# Reading a minibinder's interface with a DUF2154 protein

The target is a DUF2154 domain-containing protein from Bacillaceae: MIFANSASDNEVVVEKDSAKKLEVVLNFGAGKMDVADGADEWVNGNAIYEPDKMKPEVSYDLDGKLGKVEISQPDYFKIGKMKNEWDLKLNEDVPLDLIVNAGASETDLDLKGLQLSNLEVNAGVGEITVDLGGDWKESFDGRISSGVGQMTVILPKDIGVRVSVDKGIGSASFEDLISKGNGTYVNEAYEDAKIKIDLDADIGVGEVTFKTEK

The starting design is a 93-residue minibinder: DDDDDDDEEARAEIVRLALEALDLFREVREEDYMDYDVAAFLERVAAVLARFARIRRNRRFNDRQERRALRLMEDIVDDYEDERRRRRRRRRR

Predicted complex (target, then binder):
Amino acid sequence: MIFANSASDNEVVVEKDSAKKLEVVLNFGAGKMDVADGADEWVNGNAIYEPDKMKPEVSYDLDGKLGKVEISQPDYFKIGKMKNEWDLKLNEDVPLDLIVNAGASETDLDLKGLQLSNLEVNAGVGEITVDLGGDWKESFDGRISSGVGQMTVILPKDIGVRVSVDKGIGSASFEDLISKGNGTYVNEAYEDAKIKIDLDADIGVGEVTFKTEK
Amino acid sequence: DDDDDDDEEARAEIVRLALEALDLFREVREEDYMDYDVAAFLERVAAVLARFARIRRNRRFNDRQERRALRLMEDIVDDYEDERRRRRRRRRR
Repeated sequence: MIFANSASDNEVVVEKDSAKKLEVVLNFGAGKMDVADGADEWVNGNAIYEPDKMKPEVSYDLDGKLGKVEISQPDYFKIGKMKNEWDLKLNEDVPLDLIVNAGASETDLDLKGLQLSNLEVNAGVGEITVDLGGDWKESFDGRISSGVGQMTVILPKDIGVRVSVDKGIGSASFEDLISKGNGTYVNEAYEDAKIKIDLDADIGVGEVTFKTEK
Repeated sequence: DDDDDDDEEARAEIVRLALEALDLFREVREEDYMDYDVAAFLERVAAVLARFARIRRNRRFNDRQERRALRLMEDIVDDYEDERRRRRRRRRR
């Protein structure tokens, strides 16, 4: 219906409507971004930003059954200092196609509880954590890329997981994963699981760590 | 041959500059605020590395691509340092 950030200067809200699935695109430049489940609307969140021109640009369009959310950091100023911190919660009641683009950031994606149908993460410089733990009801594919920095991916324990890793220059560690050769690893549950997550991960320079949820 | 030595060193220099950019990010992350020119610099470095990481996945770096990546990184560093010098001079005046 309408695009709205309606309650306060810091609040980010995309109101729930009749959509049956979501596409969410987050375009973040520099700063800190936290994303989690738990929204009653399509998006319930908060942004701390300075100067006022850094207010997140929020758009929403309903195309048939598909709700399309885009939240973007505005262009930088040439002089001065900025603050940019997003804390976003996403709806967990419908299937979600999530794309996260982050430039120079500390990014924490706690995606447990969502109904992911696809995940794409493109991080530039910094540190990224992606938590894919929990009990997923549907299989999905994911791609997580970072240019330089540290990448941590937390994997579910009781569903099948396969990761294909291109670590570039640096190190990689694989907790509770079995090497299948050619940069491919699976968890113990993989062969017998009905639900499987397939991840491609690459990091140009730095460290990547795969952990299994407790 | 000197050309071969220069080509073999370009990858190492790209990695060094990437790690320096990461160190800068970690340093400024501890502050509540980040200068716009630092943010722009880090994003430009990230873009160069991401493009060449994708190329490397499909085939290894070659001399030409490595030298191009290095020149792009050096230009980004030069632009950043020039902007920082201009801002210091304006503030003192």

The site combines strands with glycine-rich loops. The binder's first helix runs past target Ile169, Val205, Val148 and Glu127. The loop after it meets target Lys81 to Lys83, and its second helix lies against target Gly29, Gly124 and Val125. All structures and binding outcomes here come from computation, with none measured.

## Tyr33→Arg and Arg90→Phe

Does this variant hold the target more tightly? Seemingly not; its predicted grip stays similar. In the binder's loop, Tyr33 hydrogen-bonds to target Glu50 and rests against Lys81 and Lys83, contacts that arginine gives up. Position 90, on the third helix, makes little contact either way. The tyrosine appears dispensable despite its many neighbors.

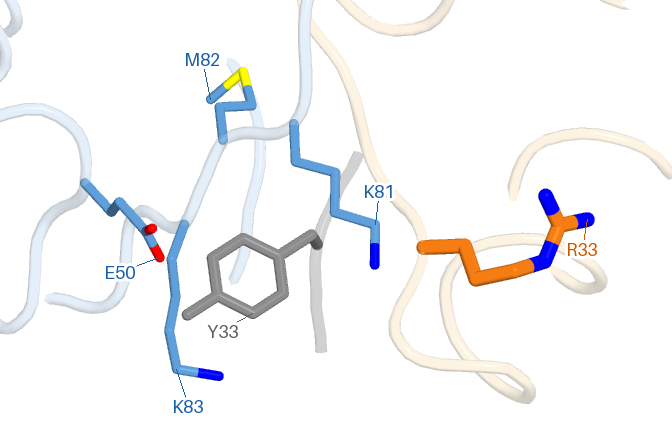
Tyr33→Arg, with the old side chain gray, the new one orange, and target Glu50, Lys81 and Lys83 blue. Here and below, any dashes link polar atoms that lie close in one sampled model; the description keeps to bonds found in a majority of the models.

## Phe25→Ser and Leu42→Gln

Would one anticipate weaker binding from this pair? Yes, far weaker binding is predicted. Phe25, on the first helix, covers target Ala104 to Glu106 and Gly126, while Leu42 reaches Ala104 from the second. With both made polar, the binder cannot be placed reliably. Losing a shared hydrophobic patch is a likely cause, though neither mutation is tested alone.

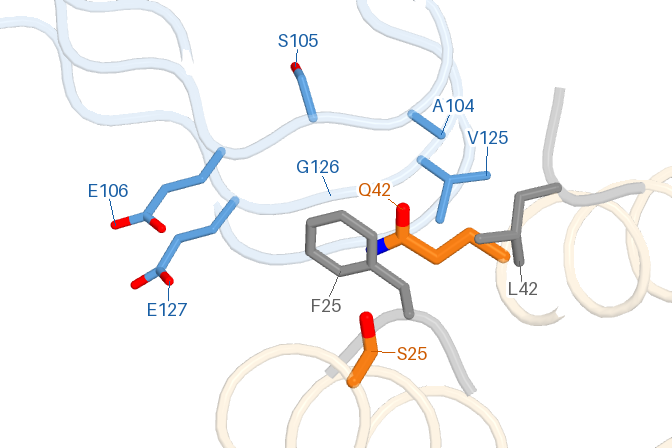
Phe25→Ser and Leu42→Gln, with target Ala104 to Glu106 and Val125 to Glu127.

## Asp35→Gln

Should Asp35→Gln be considered a gain-of-binding variant? No, it is predicted to lose binding. This loop aspartate only brushes target Gly80 and Lys81, whereas glutamine settles against Lys81. A negative charge near that lysine may be worth more than closer packing.

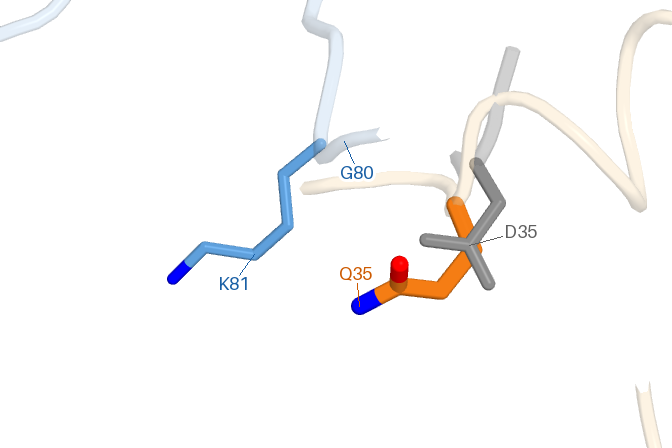
Asp35→Gln beside target Gly80 and Lys81.

## Ala39→Phe and Ala40→Trp

Do these aromatics on the second helix tighten the hold? Seemingly not; the modelled grip loosens. Phe39 presses against target Ala30 and Met82, which alanine hardly reached, and Trp40 finds no lasting partner. The first helix loses contacts with target Ile169 and Gly126, suggesting that the bulk shifts the binder.

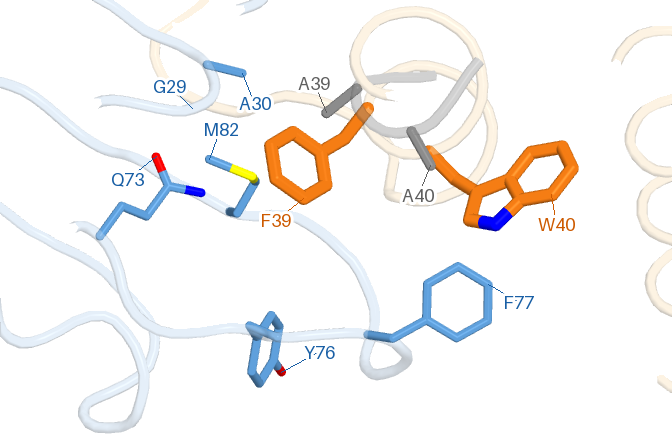
Ala39→Phe and Ala40→Trp near target Ala30, Tyr76 and Met82.

## Ala46→Gly

Would one expect Ala46→Gly to bind less well? No; better binding is predicted, and this variant becomes the incumbent, the design on which further mutations build. Alanine's methyl group on the second helix meets target Gly124 and Val125, which glycine only grazes. Glycine usually costs helix stability, but here it may let the helix sit more comfortably. Binder Arg57 also gains hydrogen bonds to the target backbone at Ser164 and Ala201.

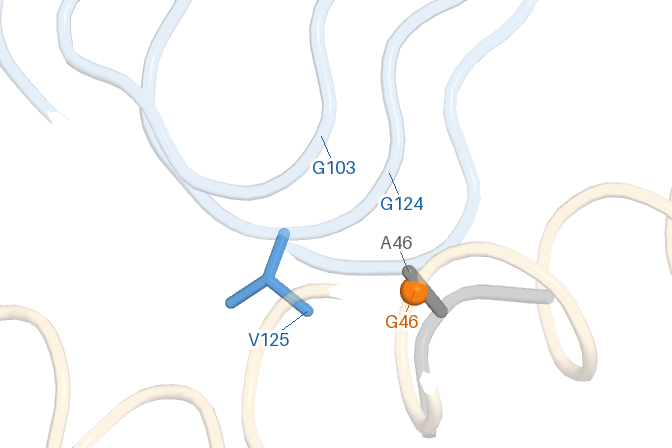
Ala46→Gly opposite target Gly103, Gly124 and Val125.

## Ala18→Ser

Does Ala18→Ser count as a gain? No, its computed effect is neutral. On the first helix, serine fits against target Val148 and Val205 as alanine does, so a small polar group seems acceptable.

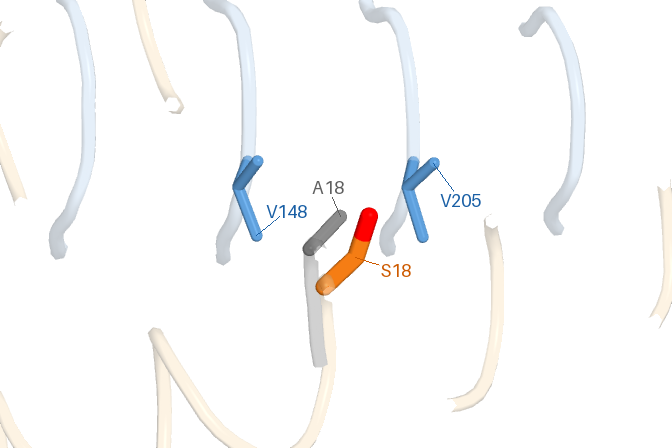
Ala18→Ser against target Val148 and Val205.

## Glu43→Asn

Does the Glu43→Asn variant hold on more tightly? Seemingly not; its predicted grip is much the same. From the second helix, glutamate touches target Gly29 and Gly103 and hydrogen-bonds to Tyr76. The shorter asparagine bonds to the backbone of target Ala104 instead, perhaps an even trade.

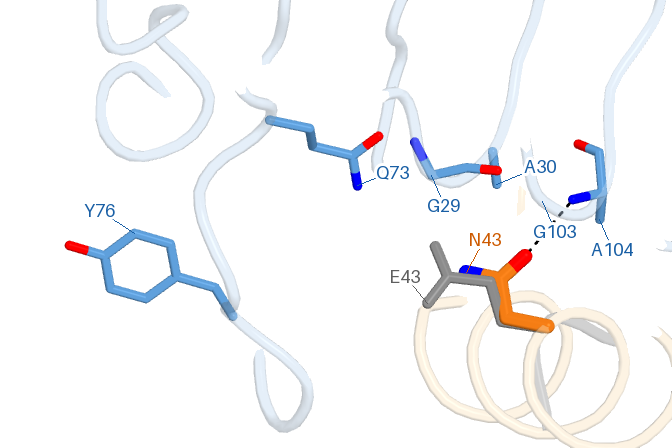
Glu43→Asn among target Gly29, Tyr76, Gly103 and Ala104.

## Asp32→Gly and Met34→Phe

Would one anticipate weaker binding from these loop mutations? No; the prediction is better binding, and both enter the incumbent. Phe34 keeps methionine's backbone hydrogen bond to target Met82 and adds packing against Ala30, Gly31 and Met82. Nearby, binder Tyr36 switches its backbone bond from target Gly80 to Ile79. Position 32 stays at the margin. The ring may fill a shallow hollow while glycine relaxes the loop, but their contributions cannot be separated.

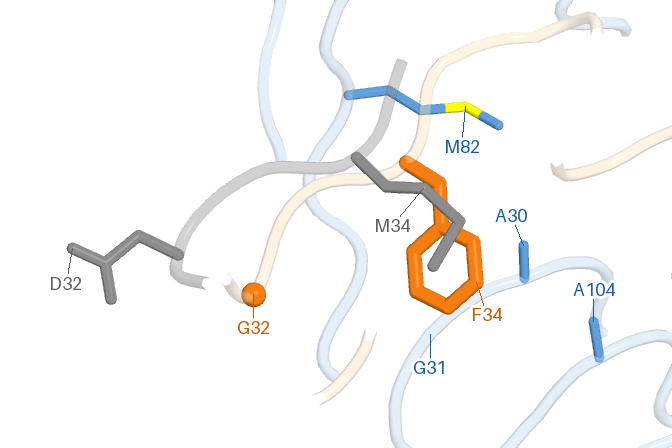
Met34→Phe and Asp32→Gly, with target Ala30, Gly31 and Met82.

## Ala18→Ser and Ala50→Gln

Should this pair be considered a gain? No, predicted binding holds level. Ser18 retains alanine's contacts. On the second helix, where Ala50 scarcely reached the target, glutamine meets target Asn122 and Ser146 and bonds to the Ala123 backbone. That bond may only repay the cost of shedding water.

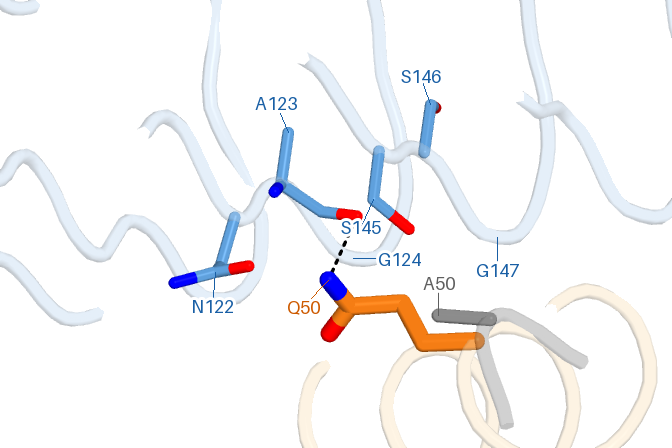
Ala50→Gln near target Asn122, Ala123 and Ser146.

## Glu43→His and Ala53→Ile

Do these second-helix mutations strengthen the hold? Seemingly not; the computed grip loosens sharply. His43 loses glutamate's contacts with target Gly29 and Tyr76. Ile53 keeps alanine's contacts with target Asp202 and Ile203 and adds Gly204. Since asparagine at 43 was tolerated, losing glutamate seems an incomplete explanation; histidine may fit poorly, or branched isoleucine may crowd the surface.

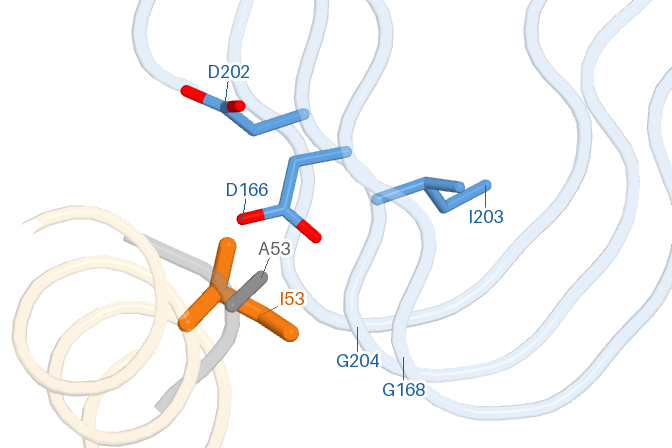
Ala53→Ile against target Asp202, Ile203 and Gly204.

## Phe25→His and Glu43→Gln

Would one expect this variant to bind less well than the incumbent? Yes, much weaker binding is expected. The smaller, more polar ring at 25 loses target Ala104 and Glu106, and Gln43 retains only target Gly103. Both variants replacing Phe25 fare badly, which points to that ring without isolating it.

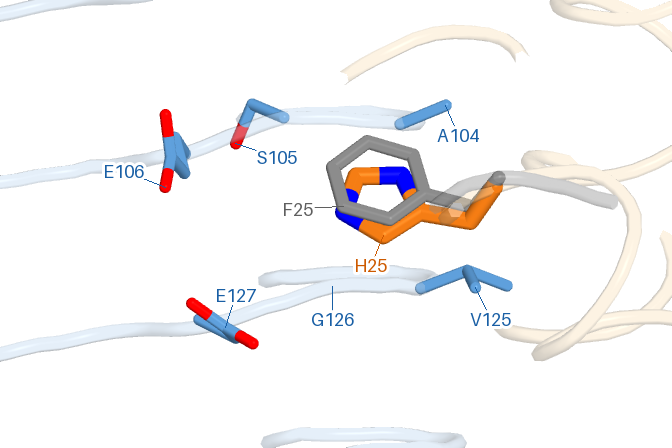
Phe25→His, with target Ala104 to Glu106 and Val125 to Glu127.

## Ala18→Ser and Leu22→Tyr

Is this a gain-of-binding variant? No, it is modelled as neutral. Ser18 again keeps its contacts. Along the same helix, Leu22 touches target Gly149; tyrosine extends to Gly126 and Gln150 and hydrogen-bonds to Glu127. Binder Arg26 meanwhile loses its salt bridge to that glutamate, possibly cancelling the benefit.

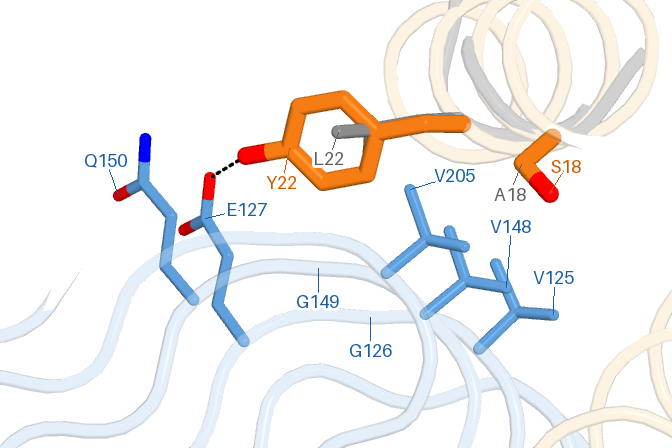
Leu22→Tyr and Ala18→Ser, with target Glu127, Val148, Gly149 and Val205.

## Phe34→Met and Ala53→Ile

Does this combination hold on more tightly? Seemingly not; its predicted grip weakens. Methionine keeps the loop's backbone bond but loses packing against target Gly31 and Met82, while Ile53 again reaches target Gly204. Either could be responsible, and both Ile53 variants lose the bond between binder Tyr36 and target Ile79.

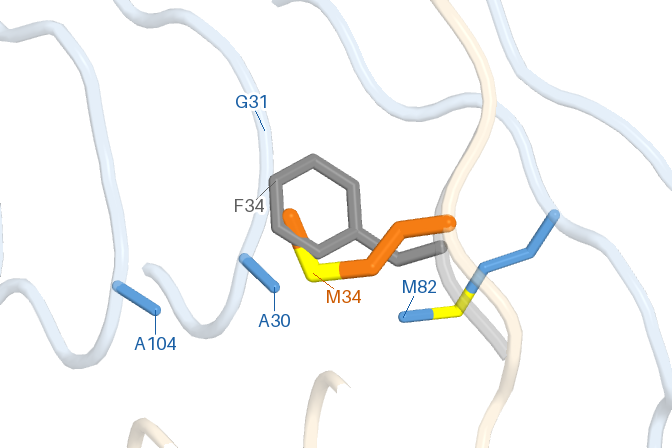
Phe34→Met beside target Ala30, Gly31 and Met82.

## Arg26→Lys and Ile55→Val

Would one anticipate weaker binding here? No, comparable binding is predicted. Lysine on the first helix gives up arginine's salt bridge with target Glu127, and loop position 55 has no stable target contact before or after. The bridge appears to contribute little.

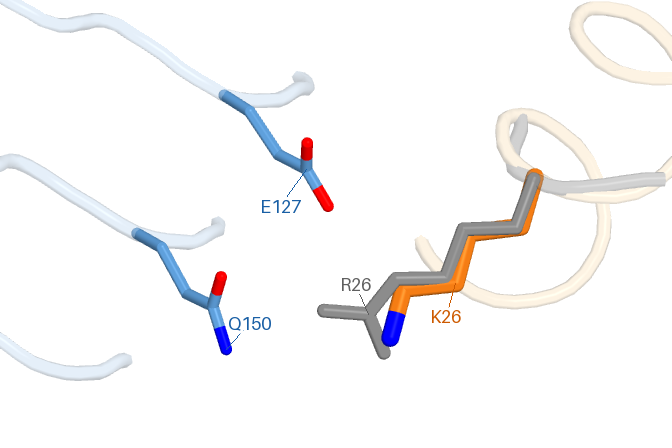
Arg26→Lys near target Glu127 and Gln150.

## Arg26→Ser and Arg56→His

Should replacing these arginines count as a gain? No, computed binding is about unchanged. Ser26 lets go of target Glu127 entirely, and His56, at a previously unengaged loop position, just skims target Lys167. Binder Arg29 also pairs with Glu127, which may make Arg26 redundant.

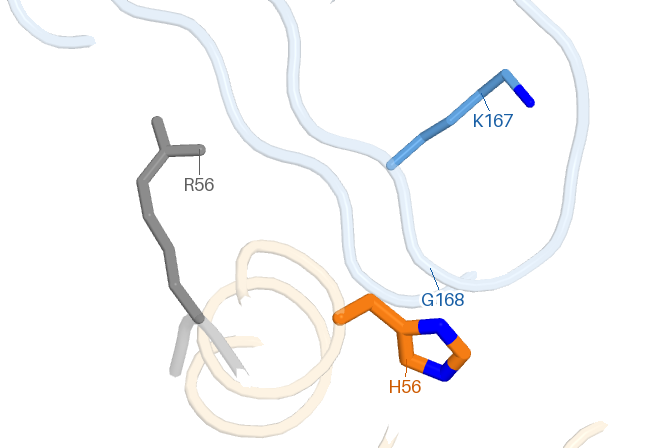
Arg56→His near target Lys167 and Gly168, with the old binder laid onto the new pose.

## Ala18→Phe

Does Ala18→Phe give a tighter hold? Seemingly not; the predicted grip is far looser, and no reliable bound arrangement emerges. Alanine and serine both fit against target Val148 and Val205, so the likely problem is size: even a hydrophobic surface must have room for a ring.

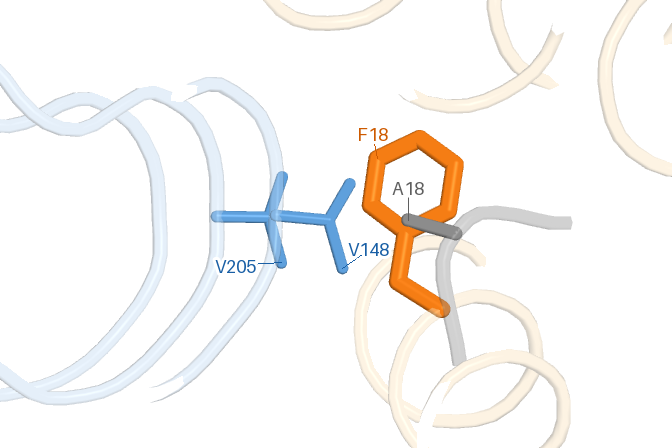
Ala18→Phe, with target Val148 and Val205.

## Leu22→Tyr

Would one expect Leu22→Tyr alone to bind less well? No, similar binding is expected. Tyrosine again reaches beyond target Gly149 to bond with Glu127, and binder Arg26 again loses its bridge, consistent with one partner replacing another.

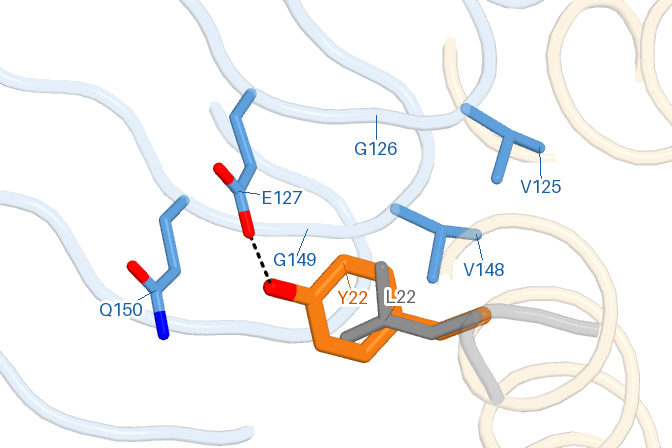
Leu22→Tyr beside target Gly126, Glu127 and Gly149.

## Ala50→Gln

Should Ala50→Gln alone be considered a gain? No, its predicted effect is neutral. Glutamine turns alanine's glancing contact into hydrogen bonds with target Ala123 and Ser145 and packing against Ser146 and Gly147. Immobilizing and dehydrating a flexible side chain may offset these additions.

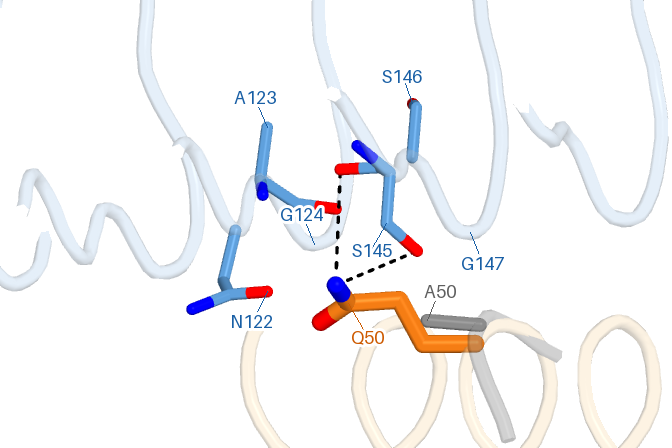
Ala50→Gln among target Ala123, Ser145, Ser146 and Gly147.

## The final design and what the target wants

The best design carries Asp32→Gly, Met34→Phe and Ala46→Gly, and is predicted to bind far better than the start: DDDDDDDEEARAEIVRLALEALDLFREVREEGYFDYDVAAFLERVGAVLARFARIRRNRRFNDRQERRALRLMEDIVDDYEDERRRRRRRRRR

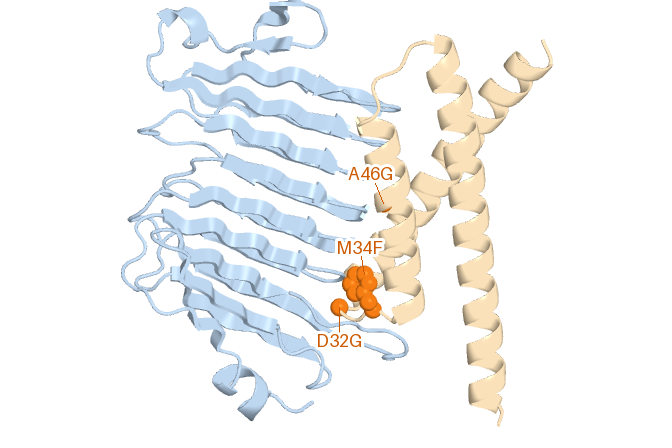
The final complex, with the target pale blue, the binder pale orange and the mutated side chains as orange spheres.

The predictions favor hydrophobic side chains at the heart of this confidently modelled interface: binder Phe25 and Leu42 over target Ala104 and Val125, and binder Phe34, accompanied by Gly32, against target Ala30, Gly31 and Met82. That evidence comes from paired mutations. Single mutations favor glycine at binder position 46, alanine or serine at 18, and aspartate over glutamine at 35.

Binder positions 22, 26, 33 and 50 appear more forgiving, and extra hydrogen bonds from 22 or 50 bring no predicted gain. Position 43 accepts glutamate or asparagine. The predictions argue against a large ring at 18 and, less specifically, against paired aromatics at 39 and 40, isoleucine at 53, histidine or glutamine at 43, and polar replacements at 25 and 42.